The target was an Activator of Hsp90 ATPase homolog 1-like protein from Mammaliicoccus, possibly a single domain of it.

Target sequence: MKIETKMKINAHVHDIYQSFLDSEKMAGFWFSSFTNSFEEGNTVTLNYKEYNAKVEIKIVELIEDKLIKFEWGNNEVEIHFITEGDITIVKTIEQEFDPNDVETMLNQKEGWVYMLSCLKAYIEYNDTIRGALL

The starting design was a 78-residue minibinder: GKEEILQTLEFLLRIYEKVAKKKIEKAGIVTKIFADFLETMFEDENKELVDEVKEIFLKVADEIYEEVKKELKEEENN

The target's site combined a strand running from Glu4 to Lys8, a helical surface including Lys109, Glu110, Val113, Ser117 and Lys120, and a C-terminal stretch from Tyr125 to Leu134. The binder met it with two helices. Every structure and outcome here reflects a computer model's view of the interface, and none was measured in a lab. Each design was built from the best one so far, the incumbent, and compared with it.

## Design 1: positions 12 and 32

Predicted binding to the target after L12W+K32R was greatly reduced. In the binder's first helix, Leu12 had only grazed the target's Val113, whereas Trp12 packed against both Val113 and Met7. On the second helix, Arg32 pressed more closely on target Tyr125 than lysine had. However, binder Ile33 lost Tyr125, and binder Asp36 came near the like-charged target Glu124. The added bulk may have shifted the helices unfavorably. The starting design remained the incumbent.

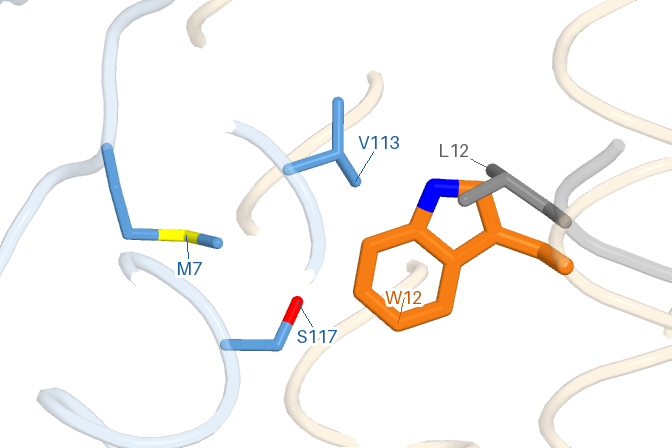
L12W is shown beside target Met7, Val113 and Ser117, with the old side chain gray, the new one orange and target residues blue. Here and below, any dashes link polar atoms that lie close in one sampled model; the description keeps to bonds found in a majority of the models.

## Design 2: positions 8 and 11

The T8D+F11I variant gained predicted affinity. Binder Thr8 had made no lasting contact, but Asp8 formed a salt bridge with the target's Lys109. One helical turn along, Phe11 had rested on Lys109, while the smaller, branched Ile11 also reached target Glu110 and Val113. Charge pairing and a closer nonpolar fit could both have helped, though their shares could not be separated. This design became the incumbent, carrying both replacements forward.

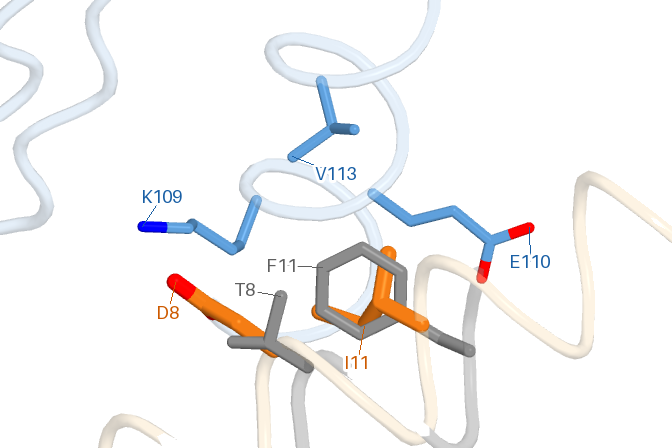
T8D and F11I are shown with target Lys109, Glu110 and Val113.

## Design 3: positions 8 and 33

Here is what D8E+I33L did to this binder: it lowered predicted affinity sharply. Binder Glu8 preserved the salt bridge to target Lys109. In the second helix, Ile33 had nestled among the target's Met7, Ser117, Lys120 and Ala121, but Leu33 kept only Lys120 and added Tyr125. Leucine branches farther from the backbone than isoleucine, so it may have fitted this hollow poorly despite being the same size. Neither replacement was kept.

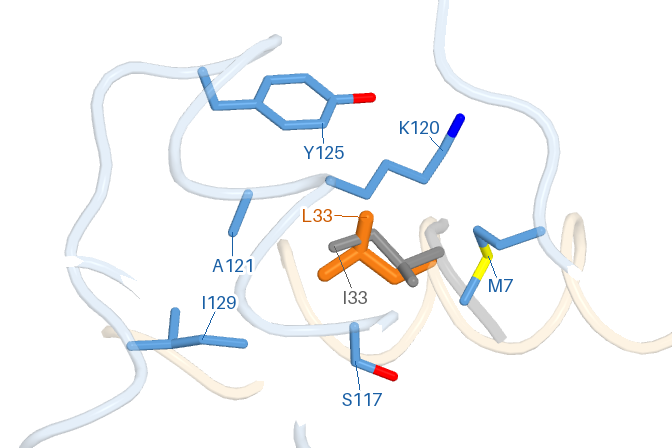
I33L is shown among target Met7, Ser117, Lys120, Ala121 and Tyr125.

## Design 4: positions 33 and 36

Modelled binding after I33L+D36Y was weaker. Binder Leu33 touched target Ser117 and Lys120 but missed Met7 and Ala121. Binder Asp36 had lain against target Lys120, and Tyr36 extended that contact to Met7 and Lys8, at the price of a negative charge beside the lysine. Binder Ile11 also slipped off target Val113. The ring's wider reach apparently did not offset these losses, and the incumbent stood.

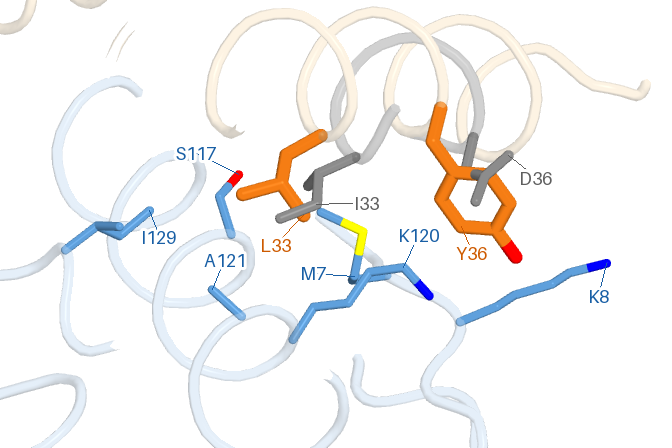
I33L and D36Y are shown with target Met7, Lys8, Ser117, Lys120 and Ala121.

## Design 5: positions 22 and 33

The K22M+I33L variant lost a great deal of predicted affinity. Late in the binder's first helix, Lys22 had touched target Ala132 and hydrogen-bonded to the backbone of Gly131. Met22, whose side chain cannot donate such a bond, packed on Ala132 and Leu134. Binder Leu33 retained target Ser117, Lys120 and Ala121 but again missed Met7. Its recurrence in weaker designs made leucine a likely cause, although it was never tested alone. Both replacements were dropped.

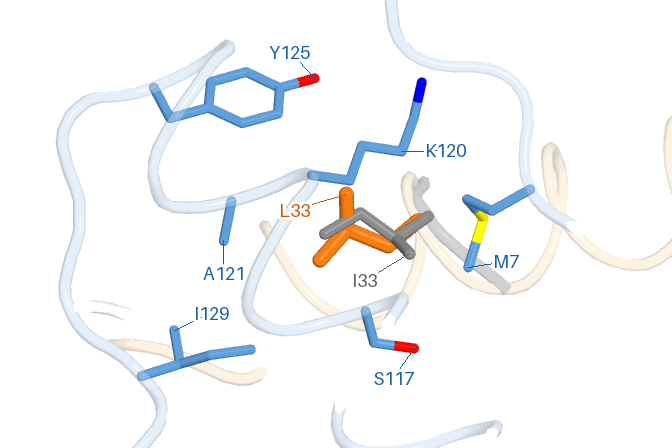
I33L is shown beside target Met7, Ser117, Lys120 and Ala121.

## Design 6: positions 14 and 29

R14S+I29Y lowered the binder's predicted affinity. Binder Arg14 had formed a salt bridge with target Glu110, which the short, neutral Ser14 hardly reached, and neighboring Ile15 lost Glu110 too. On the second helix, Tyr29 kept isoleucine's contacts with target Tyr125 and Asp127, added Ile129 and hydrogen-bonded to Asp127. The broken charge pair plausibly outweighed those additions. The incumbent was unchanged.

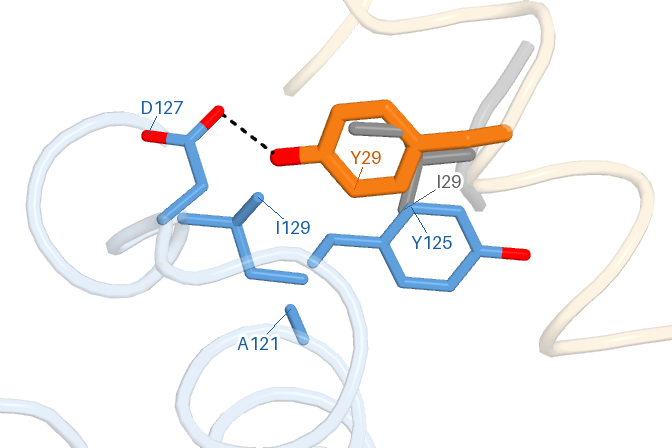
I29Y is shown with target Tyr125, Asp127 and Ile129.

## Design 7: positions 18 and 19

Computed binding after K18P+V19S was much weaker. Binder Lys18 had paired with target Glu110, whereas Pro18 made no persistent contact. Binder Val19 had packed on target Ala132 and Leu133, and Ser19 hydrogen-bonded to their backbones while packing only on Leu133. Proline lacks the amide hydrogen that a helix needs, so distortion may have compounded the loss of charge and nonpolar surface. Neither replacement went forward.

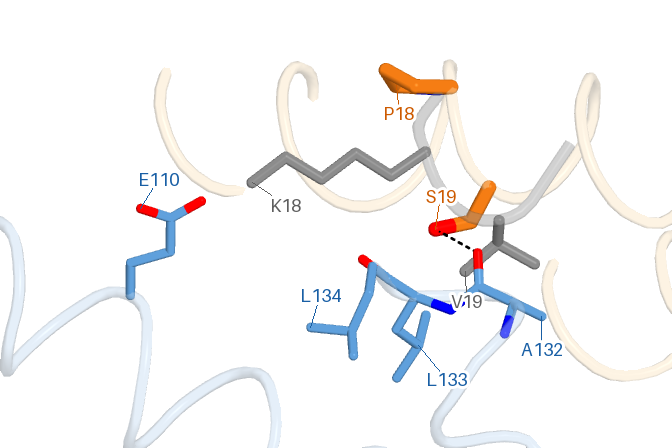
K18P and V19S are shown near target Glu110, Ala132 and Leu133.

## Design 8: positions 22 and 33

The K22R+I33Y variant lost predicted affinity. Binder Arg22 traded lysine's contacts with target Gly131 and Ala132 for packing and backbone hydrogen bonds at Leu133 and Leu134. Binder Tyr33 kept target Ser117, Lys120 and Ala121 and added Tyr125 and Ile129, yet it missed Met7, as leucine had. Binder Lys26 also lost its salt bridge to target Asp127. The ring may have been too large to sit as isoleucine did, and the incumbent stayed.

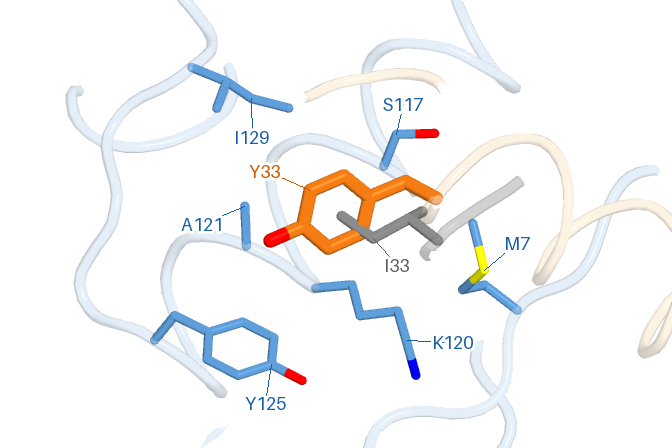
I33Y is shown among target Met7, Ser117, Lys120, Ala121, Tyr125 and Ile129.

## Design 9: positions 23 and 43

K23H+E43G left predicted affinity about the same. Both positions lay in binder loops. His23 rested on target Ala132 just as lysine had, while Gly43, with no side chain, gave up glutamate's salt bridge to target Lys6. That bridge seemed to matter little, perhaps because water competes well for charges at the edge of an interface. The incumbent was retained.

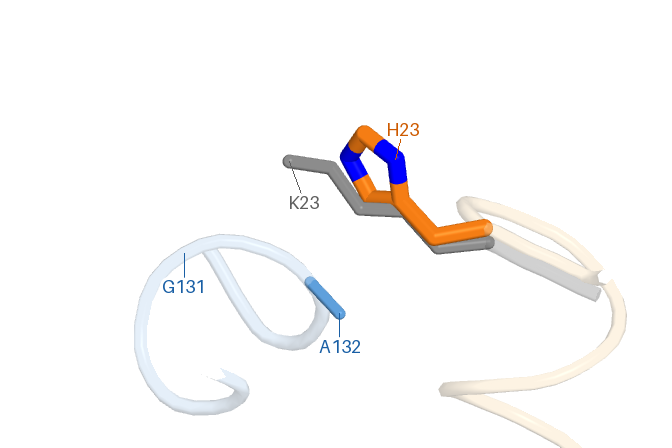
K23H is shown beside target Gly131 and Ala132.

## Design 10: positions 15 and 43

Predicted binding after I15L+E43Y was essentially unchanged. Binder Leu15 reproduced isoleucine's packing against target Glu110, Val113, Tyr114 and Leu133, suggesting that this patch accepted either branching pattern. Binder Tyr43 found no stable partner, so the bridge to target Lys6 again vanished without apparent cost. Neither replacement was adopted.

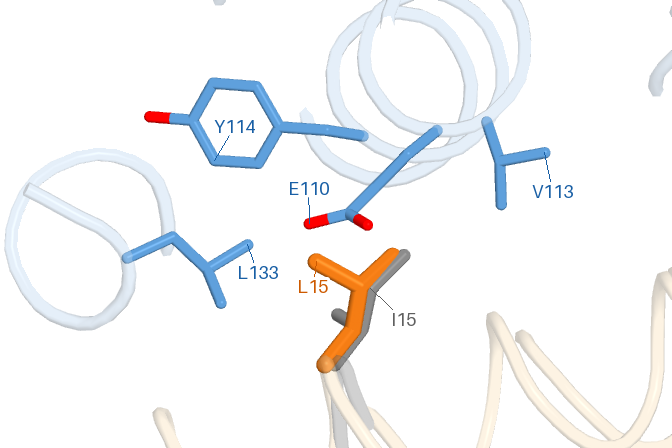
I15L is shown with target Glu110, Val113, Tyr114 and Leu133.

## Design 11: positions 37 and 40

The F37V+T40A variant suffered a large drop in predicted affinity. In the binder's second helix, Phe37 had spanned target Thr5, Met7 and Val113, but Val37 reached only Met7 and Ser117. Binder Thr40 had lain along target Lys6, Met7 and Lys8, whereas Ala40 touched Lys8 and Lys120 and made a backbone-to-backbone hydrogen bond with Lys8. Binder Ile15 also lost target Glu110 and Val113. Shrinking both side chains probably left space unfilled and let the binder shift. The incumbent held.

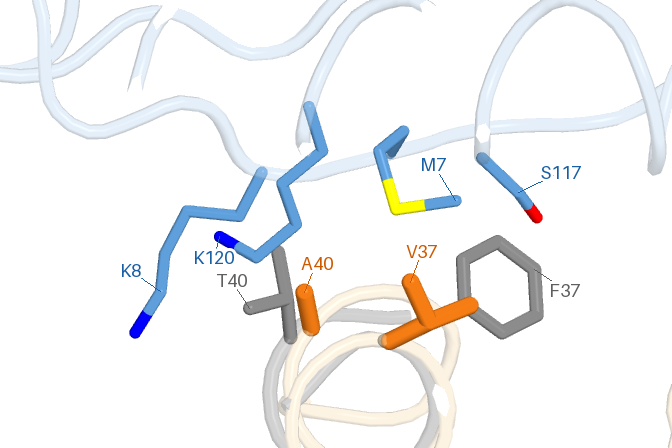
F37V and T40A are shown with target Met7, Lys8, Ser117 and Lys120, the old binder being superimposed on the new pose.

## Design 12: positions 12 and 43

L12T+E43Q kept modelled affinity roughly where it was. Binder Thr12 gave up leucine's faint contact with target Val113, and Gln43 merely brushed target Lys6 and Lys8 in place of the salt bridge. Binder Thr40 also lost target Met7. Position 12 thus appeared to need little bulk, and position 43 no particular charge. The incumbent remained.

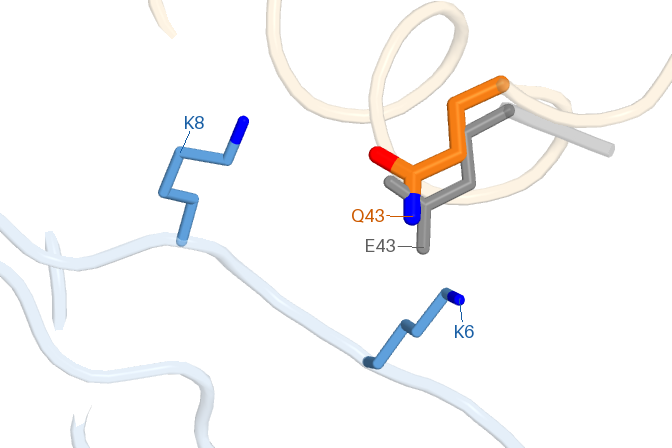
E43Q is shown beside target Lys6 and Lys8.

## Design 13: positions 11 and 15

Binding after I11W+I15Y was predicted to be weaker. Binder Trp11 kept isoleucine's contacts with target Lys109, Glu110 and Val113, adding packing and a backbone-mediated hydrogen bond with Tyr114. Binder Tyr15, however, held only Tyr114 and Leu133, losing Glu110 and Val113, and binder Lys18 lost its bridge to Glu110. Large rings a turn apart may have crowded a surface better suited to compact side chains. Both replacements were discarded.

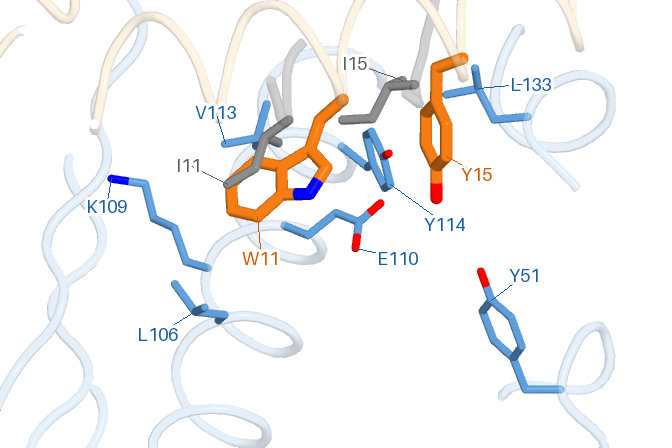
I11W and I15Y are shown with target Lys109, Glu110, Val113, Tyr114 and Leu133.

## Design 14: positions 34 and 40

The F34W+T40V variant had far lower predicted affinity. Binder Phe34 had skimmed target Val113 and Ser117, while Trp34 packed on Ser117 and hydrogen-bonded to it. Binder Val40, shaped like threonine but lacking its hydroxyl, kept target Lys6 and Lys8 and lost Met7. Binder Ile11 and Ile15 both lost target Val113, hinting that the larger ring had pushed the first helix away. The incumbent stayed in place.

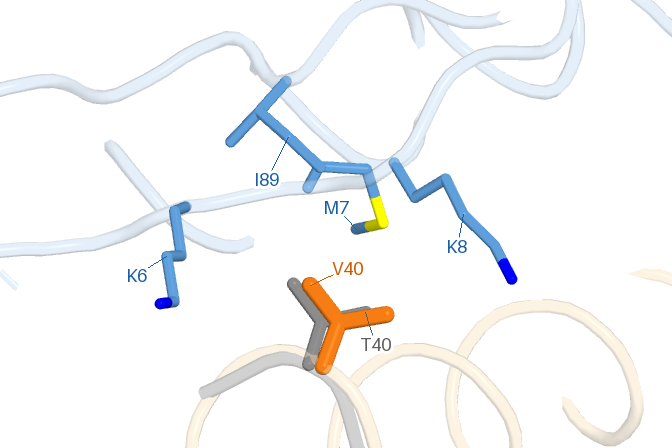
T40V is shown with target Lys6, Met7, Lys8 and Ile89.

## Design 15: positions 11 and 41

I11F+M41E lowered computed affinity steeply. Restoring phenylalanine at binder position 11 added target Leu106 but forfeited Val113. At the end of the binder's second helix, Met41 had packed on target Thr5 and Lys6. Glu41 kept Thr5, hydrogen-bonded to the Lys6 backbone and formed a salt bridge with Lys109. Poorer packing at position 11, or a charge close to target Glu4, may have hurt, but the contacts did not explain so large a fall. Neither replacement was kept.

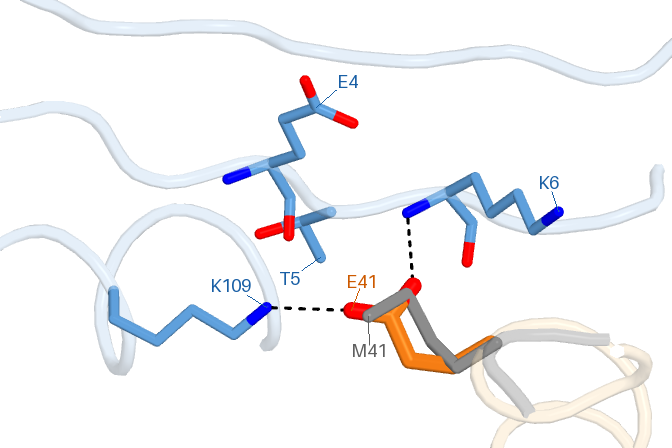
M41E is shown with target Glu4, Thr5, Lys6 and Lys109.

## Design 16: positions 19 and 41

Predicted binding after V19I+M41Q was improved. Binder Ile19 covered target Ala132 and Leu133 as valine had, with a slightly larger side chain, and binder Lys18 now touched Leu133 too. Binder Gln41 kept methionine's packing on target Thr5 and hydrogen-bonded to the backbones of Glu4 and Lys6. Unlike glutamate, glutamine's amide can both donate and accept hydrogen bonds, which may suit an exposed strand edge. Either replacement could have contributed, and both entered the new incumbent.

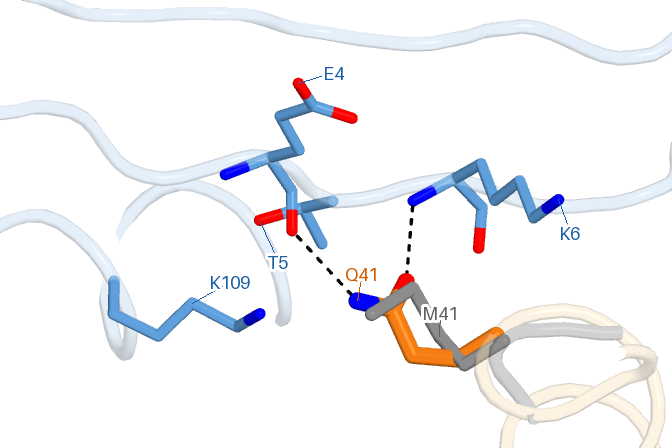
M41Q is shown with target Glu4, Thr5, Lys6 and Lys109.

## The final design

Design 16 was the best overall. It carried T8D+F11I+V19I+M41Q, had a confidently modelled interface and was predicted to bind far better than the starting design.

Final sequence: GKEEILQDLEILLRIYEKIAKKKIEKAGIVTKIFADFLETQFEDENKELVDEVKEIFLKVADEIYEEVKKELKEEENN

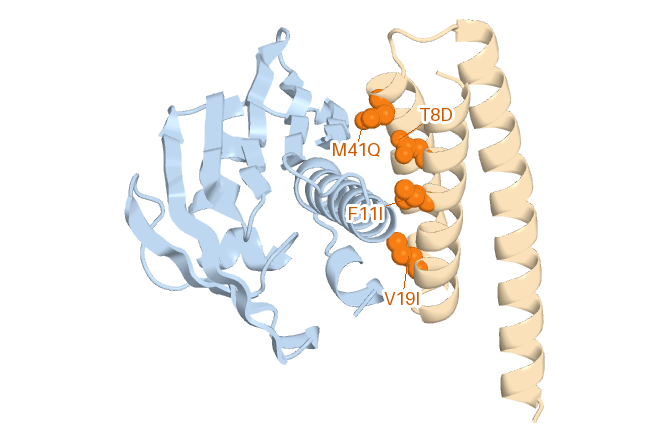
The whole final complex is shown with the target pale blue, the binder pale orange and the side chains that differ from the start as orange spheres.

## What this target wanted from a binder

Because replacements came in pairs, these preferences were inferred. On the binder's first helix, the predictions favored compact nonpolar side chains: isoleucine at 11 and isoleucine or leucine at 15 against target Val113, and isoleucine at 19 against Ala132 and Leu133. Around them they favored complementary charges, with Asp8 facing target Lys109, and Arg14 and Lys18 facing target Glu110.

On the second helix, they favored Ile33 and Phe37 against target Met7, Thr40 along the target's strand, and Gln41 hydrogen-bonding to that strand's backbone. Binder positions 23 and 43 appeared tolerant, and position 12 accepted a small polar residue.

The predictions disfavored designs with large rings at binder positions 11, 12 or 15, tryptophan at 34, leucine or tyrosine at 33, proline within the first helix, or smaller residues at 37 and 40. Extra contacts at one position often came with losses elsewhere, so the side chains to prefer were those that fitted while leaving both helices seated.